# Fitting a nanobody to a cupin surface

A binder to this site on a cupin domain-containing protein from Hydrogenothermaceae has to satisfy two kinds of chemistry at once. Prolines, aliphatic side chains and a histidine offer surface to cover, while lysines, serines and exposed backbone sit beside them and would otherwise be in water. The problem is to bury the first group without stranding the second.

Target sequence: MALKIYPVSEKFSSEKPISEKLIATDNMVVVHFYLKKGQKIPLHASKSDVFVTVLRGKGKFFYGSEEQYELLEIEDSLYYYPEEPHGFEAEEDMIVQAVIAPNPQKKIEL

Starting nanobody (VHH): EVQLVESGGGLVQAGGSLRLSCVASGITLGDNPNAWYRQPPGNERDWVATIIVDGTYYADSVKGRFTVSRDNAKNTLYLQMNSLEPEDTATYYCWDFEEIIWGQGTLVTVSS

This is the structural model for those sequences.
């Protein structure tokens, strides 16, 4: 059965980035990140493919290190390879959709 | 209150070892993605290591020398630091990706 995801919300916090998991299955995770200008999701890595799209705003999208980045704005997307260190920093209030596959935190059902 | 508290930093001679601890309270680390970062004096915070269910990942500068691990019974993240060099001098911070919070840091100074 299909599930409609409605991404429009004002979930920004002045204290820290907000993450909202919209979908979390064994095969994929879909997350919205809400960053006010200057907020950052720091570098990290996993075995998953990661595909990010800017839904609002713009920011620096790091790959490998914080000295290497692409500037993305609304409608731009970036693919991160498995095990590639990645993160991003908002240059203005920004909403990022991330699709992560497979789920790097999958549960084992017993 | 949700907190991450780092400890185990200090002064150590080059070639030495330290183990850093990060104790979580108010949250359960569980299978959350966790990481270590460091901020050298006068520089920006750099990624060091990530631990997640699918594995562990390291910055090239520490690979082979540092090991990240976690003890869920103690709700504690660890960083084992071997073969320390003066360039490892920094304040080390732990991070929880699900709560998006930092610890307050622990200073490591490596002297010659």
């Amino acid at each position: 059965m299909a599930l409609k995801i409605y991404p429009v919300s004002e979930k920004f916090s002045s204290e820290k980035p907000i993450s909202e998991k919209l979908i979390a299955t064994d095969n994929m995770v879909v997350v919205h990140f809400y960053l006010k200008k200057g907020q950052k999701i720091p570098l990290h890595a996993s075995k998953s493919d990661v595909f990010v799209t800017v839904l609002r705003g713009k920011g620096k999208f790091f790959y490998g290190s914080e000295e290497q980045y692409e500037l993305l704005e609304i409608e731009d997307s970036l693919y991160y390879y498995p095990e590639e260190p990645h993160g991003f920093e908002a240059e203005e209030d920004m909403i990022v959709q991330a699709v992560i596959a497979p789920n790097p935190q999958k549960k084992i059902e017993l | 209150e949700v907190q991450l508290v780092e400890s185990g930093g200090g002064l150590v001679q080059a070639g030495g070892s330290l183990r850093l601890s990060c104790v979580a309270s108010g949250i359960t680390l569980g299978d959350n993605p966790n990481a270590w970062y460091r901020q050298p004096p006068g520089n920006e915070r750099d990624w060091v290591a990530t631990i997640i269910v699918d594995g562990t990942y390291y910055a090239d500068s520490v690979k082979g020398r540092f090991t990240v691990s976690r003890d869920n019974a103690k709700n504690t993240l660890y960083l084992q630091m071997n073969s320390l060099e003066p360039e490892d001098t920094a304040t080390y911070y732990c991070w929880d990706f699900e709560e998006i919070i930092w610890g307050q840091g622990t200073l490591v100074t490596v002297s010659s």

All structures here are predicted, and every statement about binding derives from computed assessments of their interfaces, not from measurement. Numbering is sequential along each chain and follows no antibody scheme.

In the starting design, the binder's framework residues Tyr37, Trp47 and Trp102 cover target Pro42, Leu43, Ala45 and Pro85, with the CDR loops around them. Each mutant is built on the current lead, the best design so far, and compared with it. Edited positions always belong to the binder.

## I52V and Y57D

With I52V and Y57D in CDR2, the mutant is much less likely to bind, by the model, and is dropped. Ile52 rests against target Ser46, Pro104 and Gln105. Tyr57 lies across target Ala45, Ser46, Lys47 and Glu83 and hydrogen-bonds to the Lys47 backbone. Aspartate would remove the ring and bring negative charge near target Glu83, but the mutant has no reliable placement, so this remains an inference.

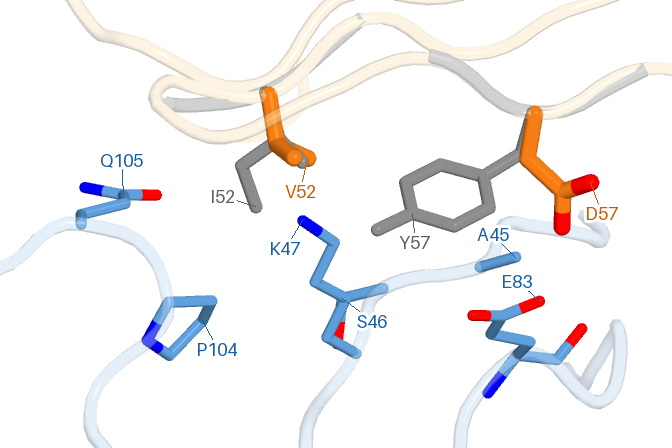
Y57D and I52V, laid onto the earlier pose near target Ala45, Ser46, Lys47, Glu83, Pro104 and Gln105, with old side chains gray, new ones orange and target residues blue. Only one of the repeated predictions is pictured each time, with dashes for its possible hydrogen bonds; the text goes by what most predictions agree on, which may be fewer bonds.

## Y57L and I100V

Pairing Y57L with I100V makes binding far less likely in the model, which again cannot settle on a pose. Leucine keeps position 57 hydrophobic but lacks a flat ring, and valine shortens the CDR3 side chain that meets target Lys16 and Pro17. Either loss could matter, and the starting design remains the current lead.

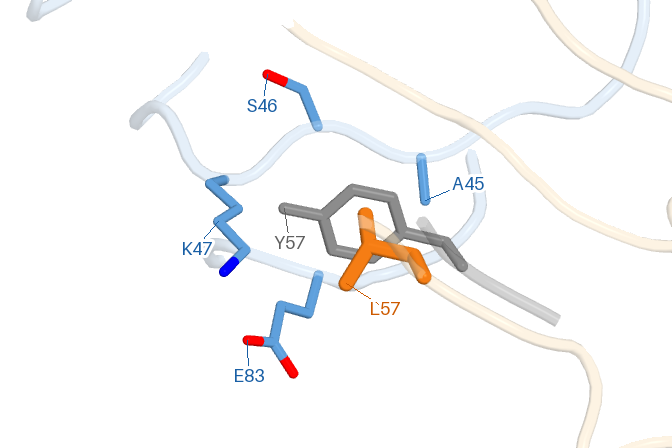
Y57L beside target Ala45, Ser46, Lys47 and Glu83.

## I52V

Alone, I52V leaves the mutant about as likely to bind, by the model, and is not adopted. Valine keeps target Ser46 but loses Pro104 and Gln105. Since that trimming is tolerated, Y57D is the probable cause of the first mutant's collapse.

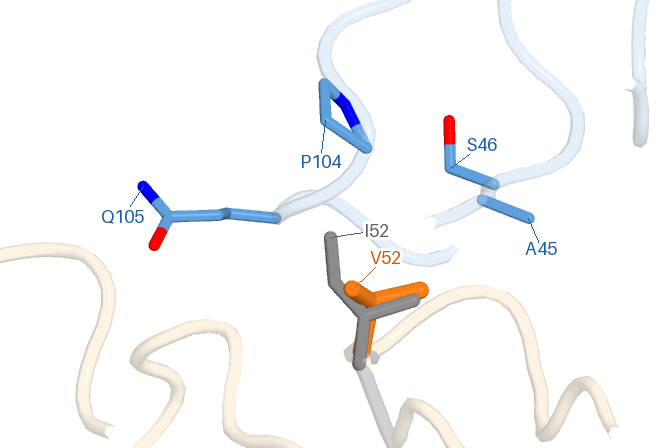
I52V with target Ala45, Ser46, Pro104 and Gln105.

## T50H and F97K

The model rates T50H with F97K as much less likely to bind, so both are discarded. Thr50 in CDR2 only grazes target His44 and Ala45, while Phe97 in CDR3 sits against target Ile41 and His44. Histidine might crowd the interface, or lysine might bury a charge in a largely nonpolar spot. Without a dependable pose, neither idea can be checked.

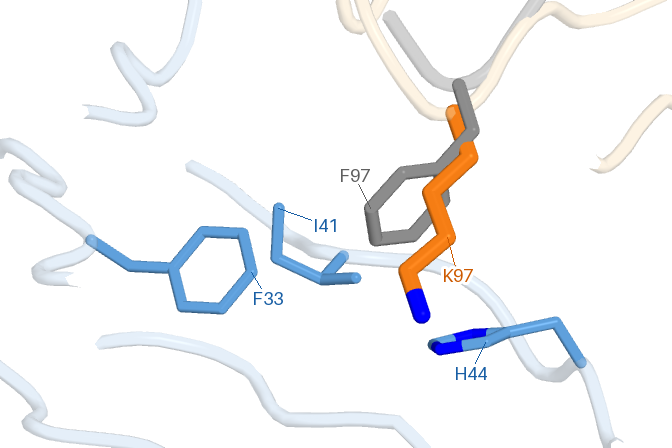
F97K near target Phe33, Ile41 and His44.

## G55D

G55D in CDR2 gives a mutant that is far more likely to bind, by the model, and it becomes the current lead. Gly55 has no consistent partner, and Asp55 only brushes target Lys47. Meanwhile, binder Asp54 loses its contact with target Ser46 and its hydrogen bonds to Lys47. An acid near a lysine may help, or replacing glycine may reshape the loop, but the contacts do not explain so large a gain.

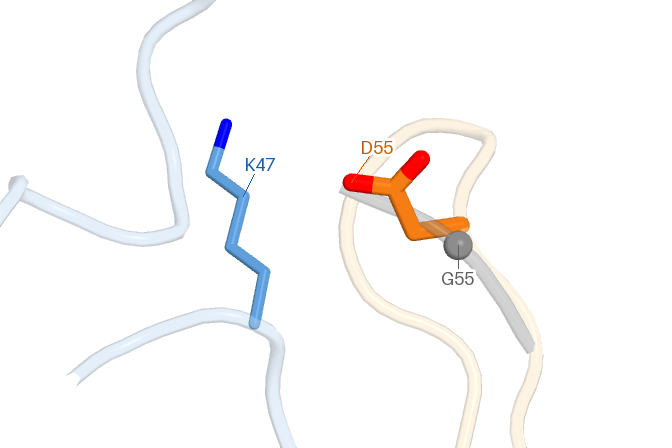
G55D next to target Lys47.

## P33A and Y57F

Combining P33A and Y57F leaves the modelled likelihood of binding about level, and neither is kept. In CDR1, alanine retains little of proline's contact with target Gln105. Phe57 covers the same target residues as tyrosine without the hydrogen bond to Lys47, suggesting that the ring matters more than the hydroxyl.

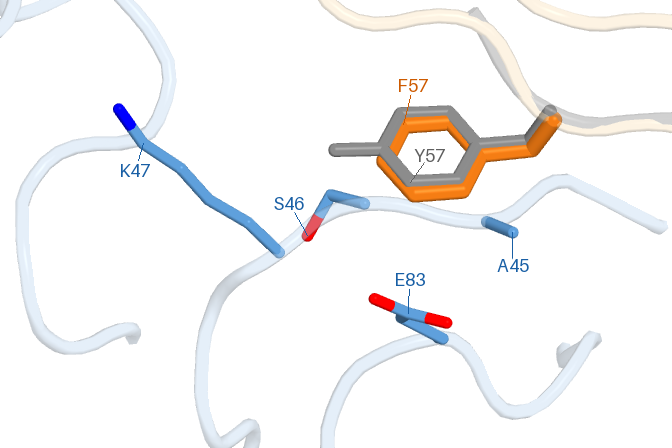
Y57F against target Ala45, Ser46, Lys47 and Glu83.

## V53A and F97M

With V53A and F97M, the design is more likely to bind, by the model, and both edits enter the current lead. Ala53 in CDR2 still meets target Gln105, and Met97 still meets target His44. The gains appear elsewhere: binder Asp54 reaches target Lys107, and binder Ile100 reaches target Ile18 and Phe33. Smaller or more flexible side chains may let the loops settle closer, though neither edit can claim the credit alone.

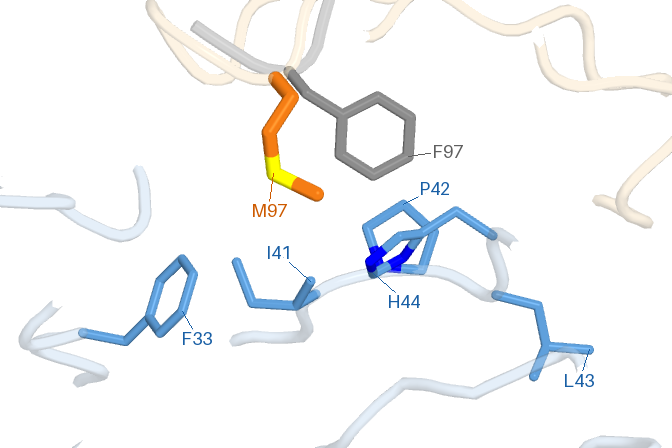
F97M among target Phe33, Ile41, Pro42, Leu43 and His44.

## D31Y and E98K

Adding D31Y and E98K makes the mutant less likely to bind in the model, and it is set aside. Glu98 in CDR3 forms a salt bridge with target Lys21, whereas Lys98 merely skims target Ser19, plausibly because like charges repel. Tyr31 in CDR1 makes only faint contact, as aspartate does. Binder Ile100 also loses target Ile18 and Phe33.

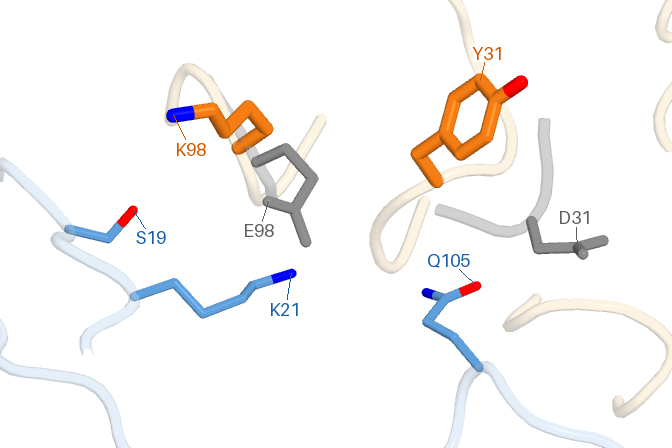
E98K and D31Y near target Ser19, Lys21 and Gln105.

## P33L and I52V

The mutant carrying P33L and I52V is more likely to bind, by the model, and takes over as the current lead. Where Pro33 meets target Gln105, Leu33 reaches target His44. Val52 holds all of isoleucine's partners this time, and binder Glu98 gains a hydrogen bond to target Gln105, although a salt bridge from binder Asp55 to target Lys47 is lost. I52V is neutral in the starting design, so leucine's cover of the histidine is the likelier cause, but P33L is not tested alone.

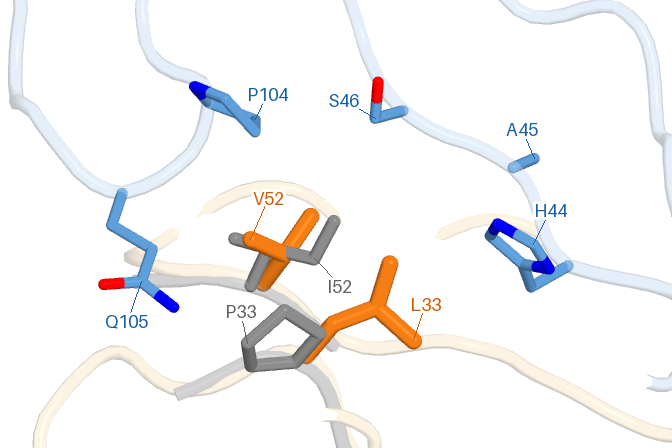
I52V and P33L with target His44, Ala45, Ser46, Pro104 and Gln105.

## Y57F and E98A

Y57F with E98A is about as likely to bind as the current lead, by the model, and does not replace it. Phe57 preserves the ring contacts, while Ala98 gives up the salt bridge to target Lys21 and the hydrogen bond to Gln105. Such bonds may be worth little when water can substitute, or the restored bridge from binder Asp55 to target Lys47 may compensate.

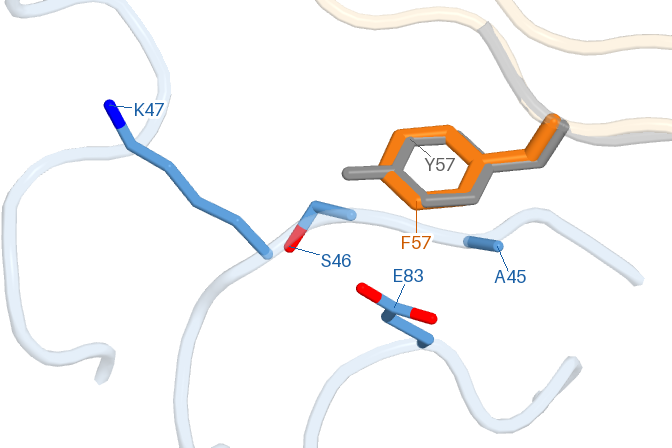
Y57F alongside target Ala45, Ser46, Lys47 and Glu83.

## D31G and Y57F

The model finds D31G plus Y57F neither more nor less likely to bind, so the current lead stands. Glycine removes the salt bridge that Asp31 now makes with target Lys107. Phe57 stays in place, and binder Asp55 again pairs with target Lys47. One ion pair is exchanged for another at no evident cost.

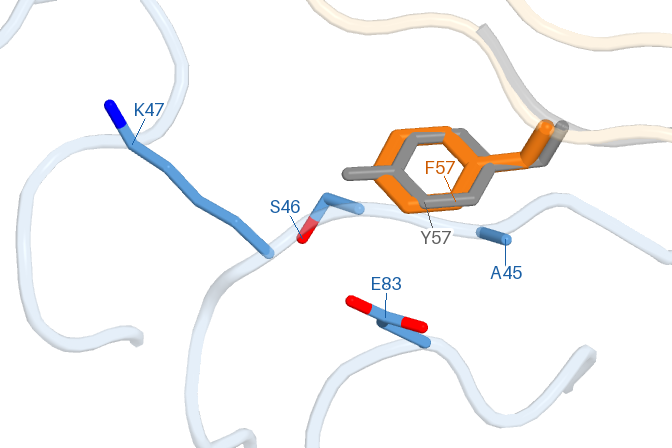
Y57F over target Ala45, Ser46, Lys47 and Glu83.

## D31E and N32L

Editing CDR1 with D31E and N32L makes binding less likely, by the model, and the pair is rejected. Glu31 loses the salt bridge to target Lys107. Unlike the lightly engaged asparagine, Leu32 leans on target Lys21, and its backbone hydrogen-bonds to Gln105. However, binder Asp54 loses its packing against target Lys107, and binder Glu98 its bond to Gln105. The new contacts may come at the price of a shifted fit.

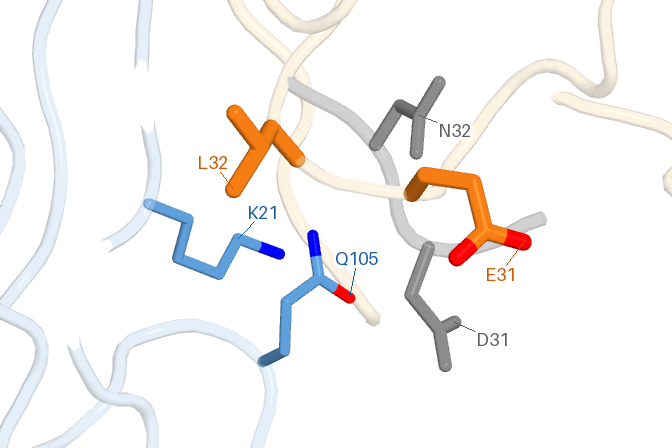
D31E and N32L near target Lys21 and Gln105, with the old binder laid onto the new pose.

## E98P

E98P leaves the mutant just about as likely to bind in the model and is not carried forward. Proline gives up glutamate's bonds to target Lys21 and Gln105, but a backbone hydrogen bond forms with target Ser19, and binder Ile101 meets target Lys16. This single edit shows that the acid is replaceable.

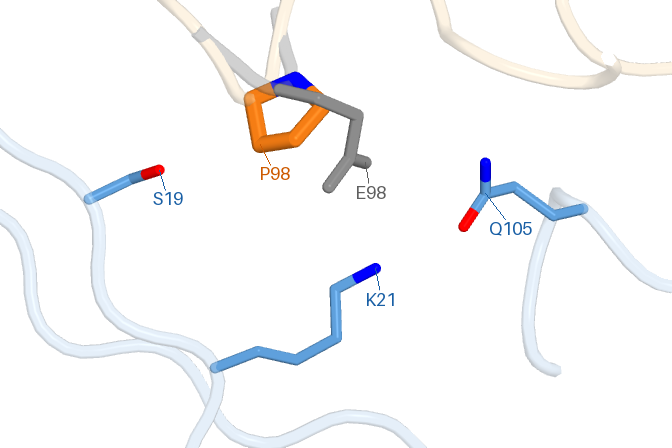
E98P with target Ser19, Lys21 and Gln105.

## D31E and E99R

For D31E with E99R, the modelled chance of binding is essentially unchanged, as is the current lead. Glu31 trades the bridge to target Lys107 for contact with Gln105. Arg99 in CDR3 keeps the hydrogen bond to target Lys16, which uses the binder's backbone and so can survive a charge reversal. With D31E tolerated here, suspicion for the earlier CDR1 setback shifts toward N32L.

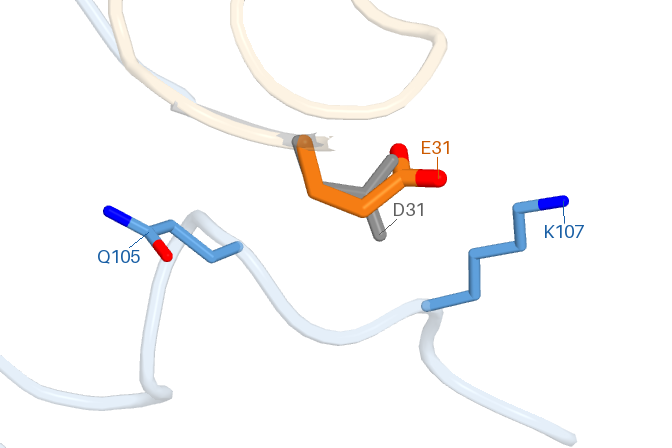
D31E near target Gln105 and Lys107.

## N32R and Y57F

The N32R and Y57F mutant is, by the model, about equally likely to bind and is passed over. Arg32, like asparagine, scarcely reaches target Gln105 and can presumably keep its charge in water. Phe57 once more retains the ring contacts without the hydrogen bond to target Lys47.

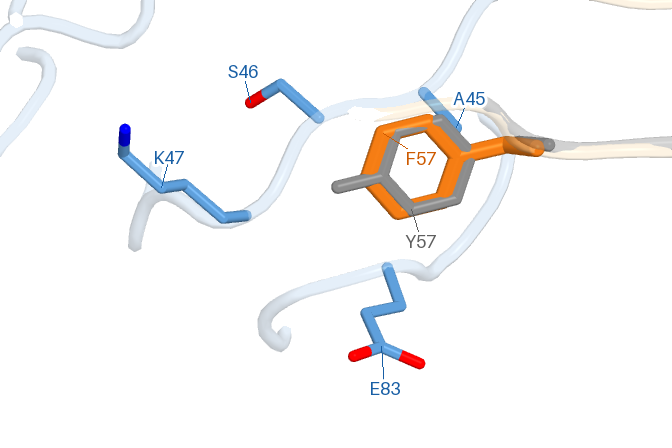
Y57F facing target Ala45, Ser46, Lys47 and Glu83.

## V52F and E98R

Together, V52F and E98R make the design less likely to bind, by the model, and both are dropped. Phe52 meets the same target residues as valine, but binder Ala53 and Asp54 lose their packing against target Gln105 and Lys107, hinting at crowding. Arg98 forfeits the bridge to target Lys21. Since alanine and proline are tolerated there, positive charge is a better suspect than the missing bridge, though the edits are not separated.

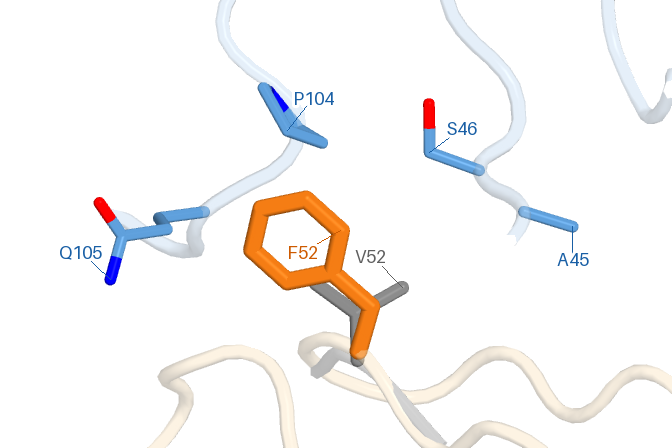
V52F against target Ala45, Ser46, Pro104 and Gln105.

## T50N and D55G

With T50N and D55G, binding is about as likely as before in the model, and the current lead is retained. Asn50 fits against target His44 and hydrogen-bonds to the Ala45 backbone. With glycine back at 55, binder Asp54 leaves target Lys107 and returns to Ser46 and Lys47. Reversing so helpful an edit might be expected to hurt. Asn50 may compensate, or Asp55 may matter less in this background.

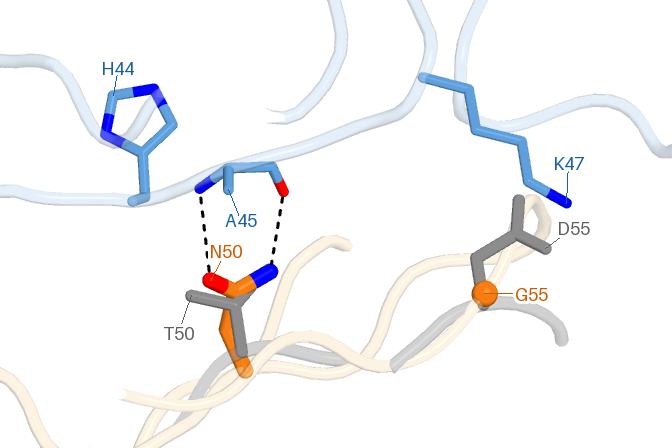
T50N and D55G with target His44, Ala45 and Lys47.

## I100T

By the model, I100T makes binding no more or less likely, and it is not taken up. Isoleucine rests on target Pro17 and Ile41. Threonine keeps Pro17 and adds hydrogen bonds to target Lys16 and the Pro17 backbone, while binder Met97 picks up Ile41. This tolerance for a smaller residue suggests that Y57L, more than I100V, undermines the second mutant.

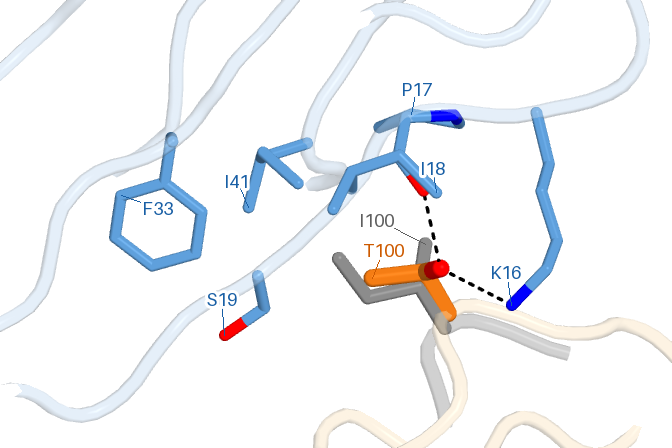
I100T among target Lys16, Pro17, Ile18, Ser19, Phe33 and Ile41.

## N32R and M97Y

N32R with M97Y is roughly as likely to bind, by the model, and is not adopted. Arg32 remains peripheral. Tyr97 keeps methionine's contact with target His44 and extends to target Phe33, so a ring fits here, but the added surface brings no clear benefit.

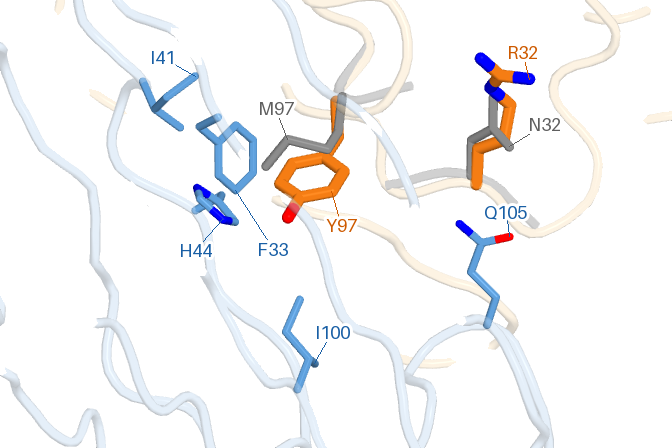
M97Y and N32R near target Phe33, Ile41, His44, Ile100 and Gln105.

## What the predictions favor at this site

The best design carries P33L, I52V, V53A, G55D and F97M. It has a confidently predicted interface and is far more likely to bind than the starting design, by the model.

Final sequence: EVQLVESGGGLVQAGGSLRLSCVASGITLGDNLNAWYRQPPGNERDWVATIVADDTYYADSVKGRFTVSRDNAKNTLYLQMNSLEPEDTATYYCWDMEEIIWGQGTLVTVSS

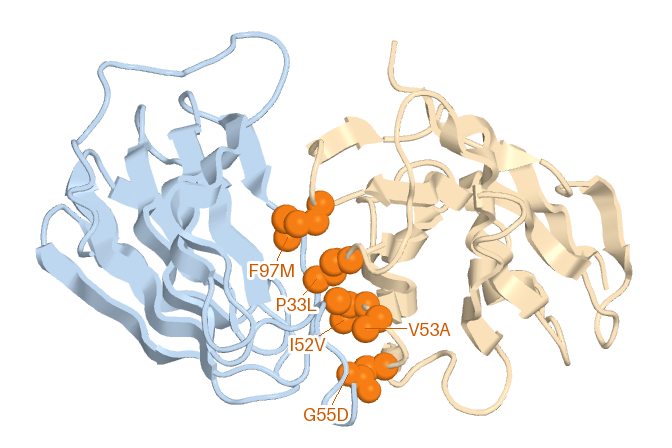
The whole final complex, with the target pale blue, the binder pale orange and the side chains that differ from the start as orange spheres.

The predictions favor nonpolar cover over the target stretch from Ile41 to Ser46. Binder Tyr37, Trp47, Trp95 and Trp102 supply much of it, though none is tested by an edit. The clearest preference is for an aromatic ring at binder position 57, tyrosine or phenylalanine. Target His44 is well served by leucine at binder position 33 and a sizeable uncharged side chain at 97. Near target Pro104 and Gln105, compact residues suit binder positions 52 and 53.

The polar rim is more forgiving. Aspartate at binder position 55, near target Lys47, gives the largest predicted gain, although its value may depend on its neighbors. The salt bridges from binder positions 31 and 98 are replaceable, position 99 binds through its backbone, and position 100 accepts isoleucine or threonine.

The predictions argue against losing the ring at binder position 57 and against positive charge at 98, near target Lys21. More tentatively, since each appears only in one paired edit, they disfavor leucine at 32, histidine at 50, phenylalanine at 52 and lysine at 97.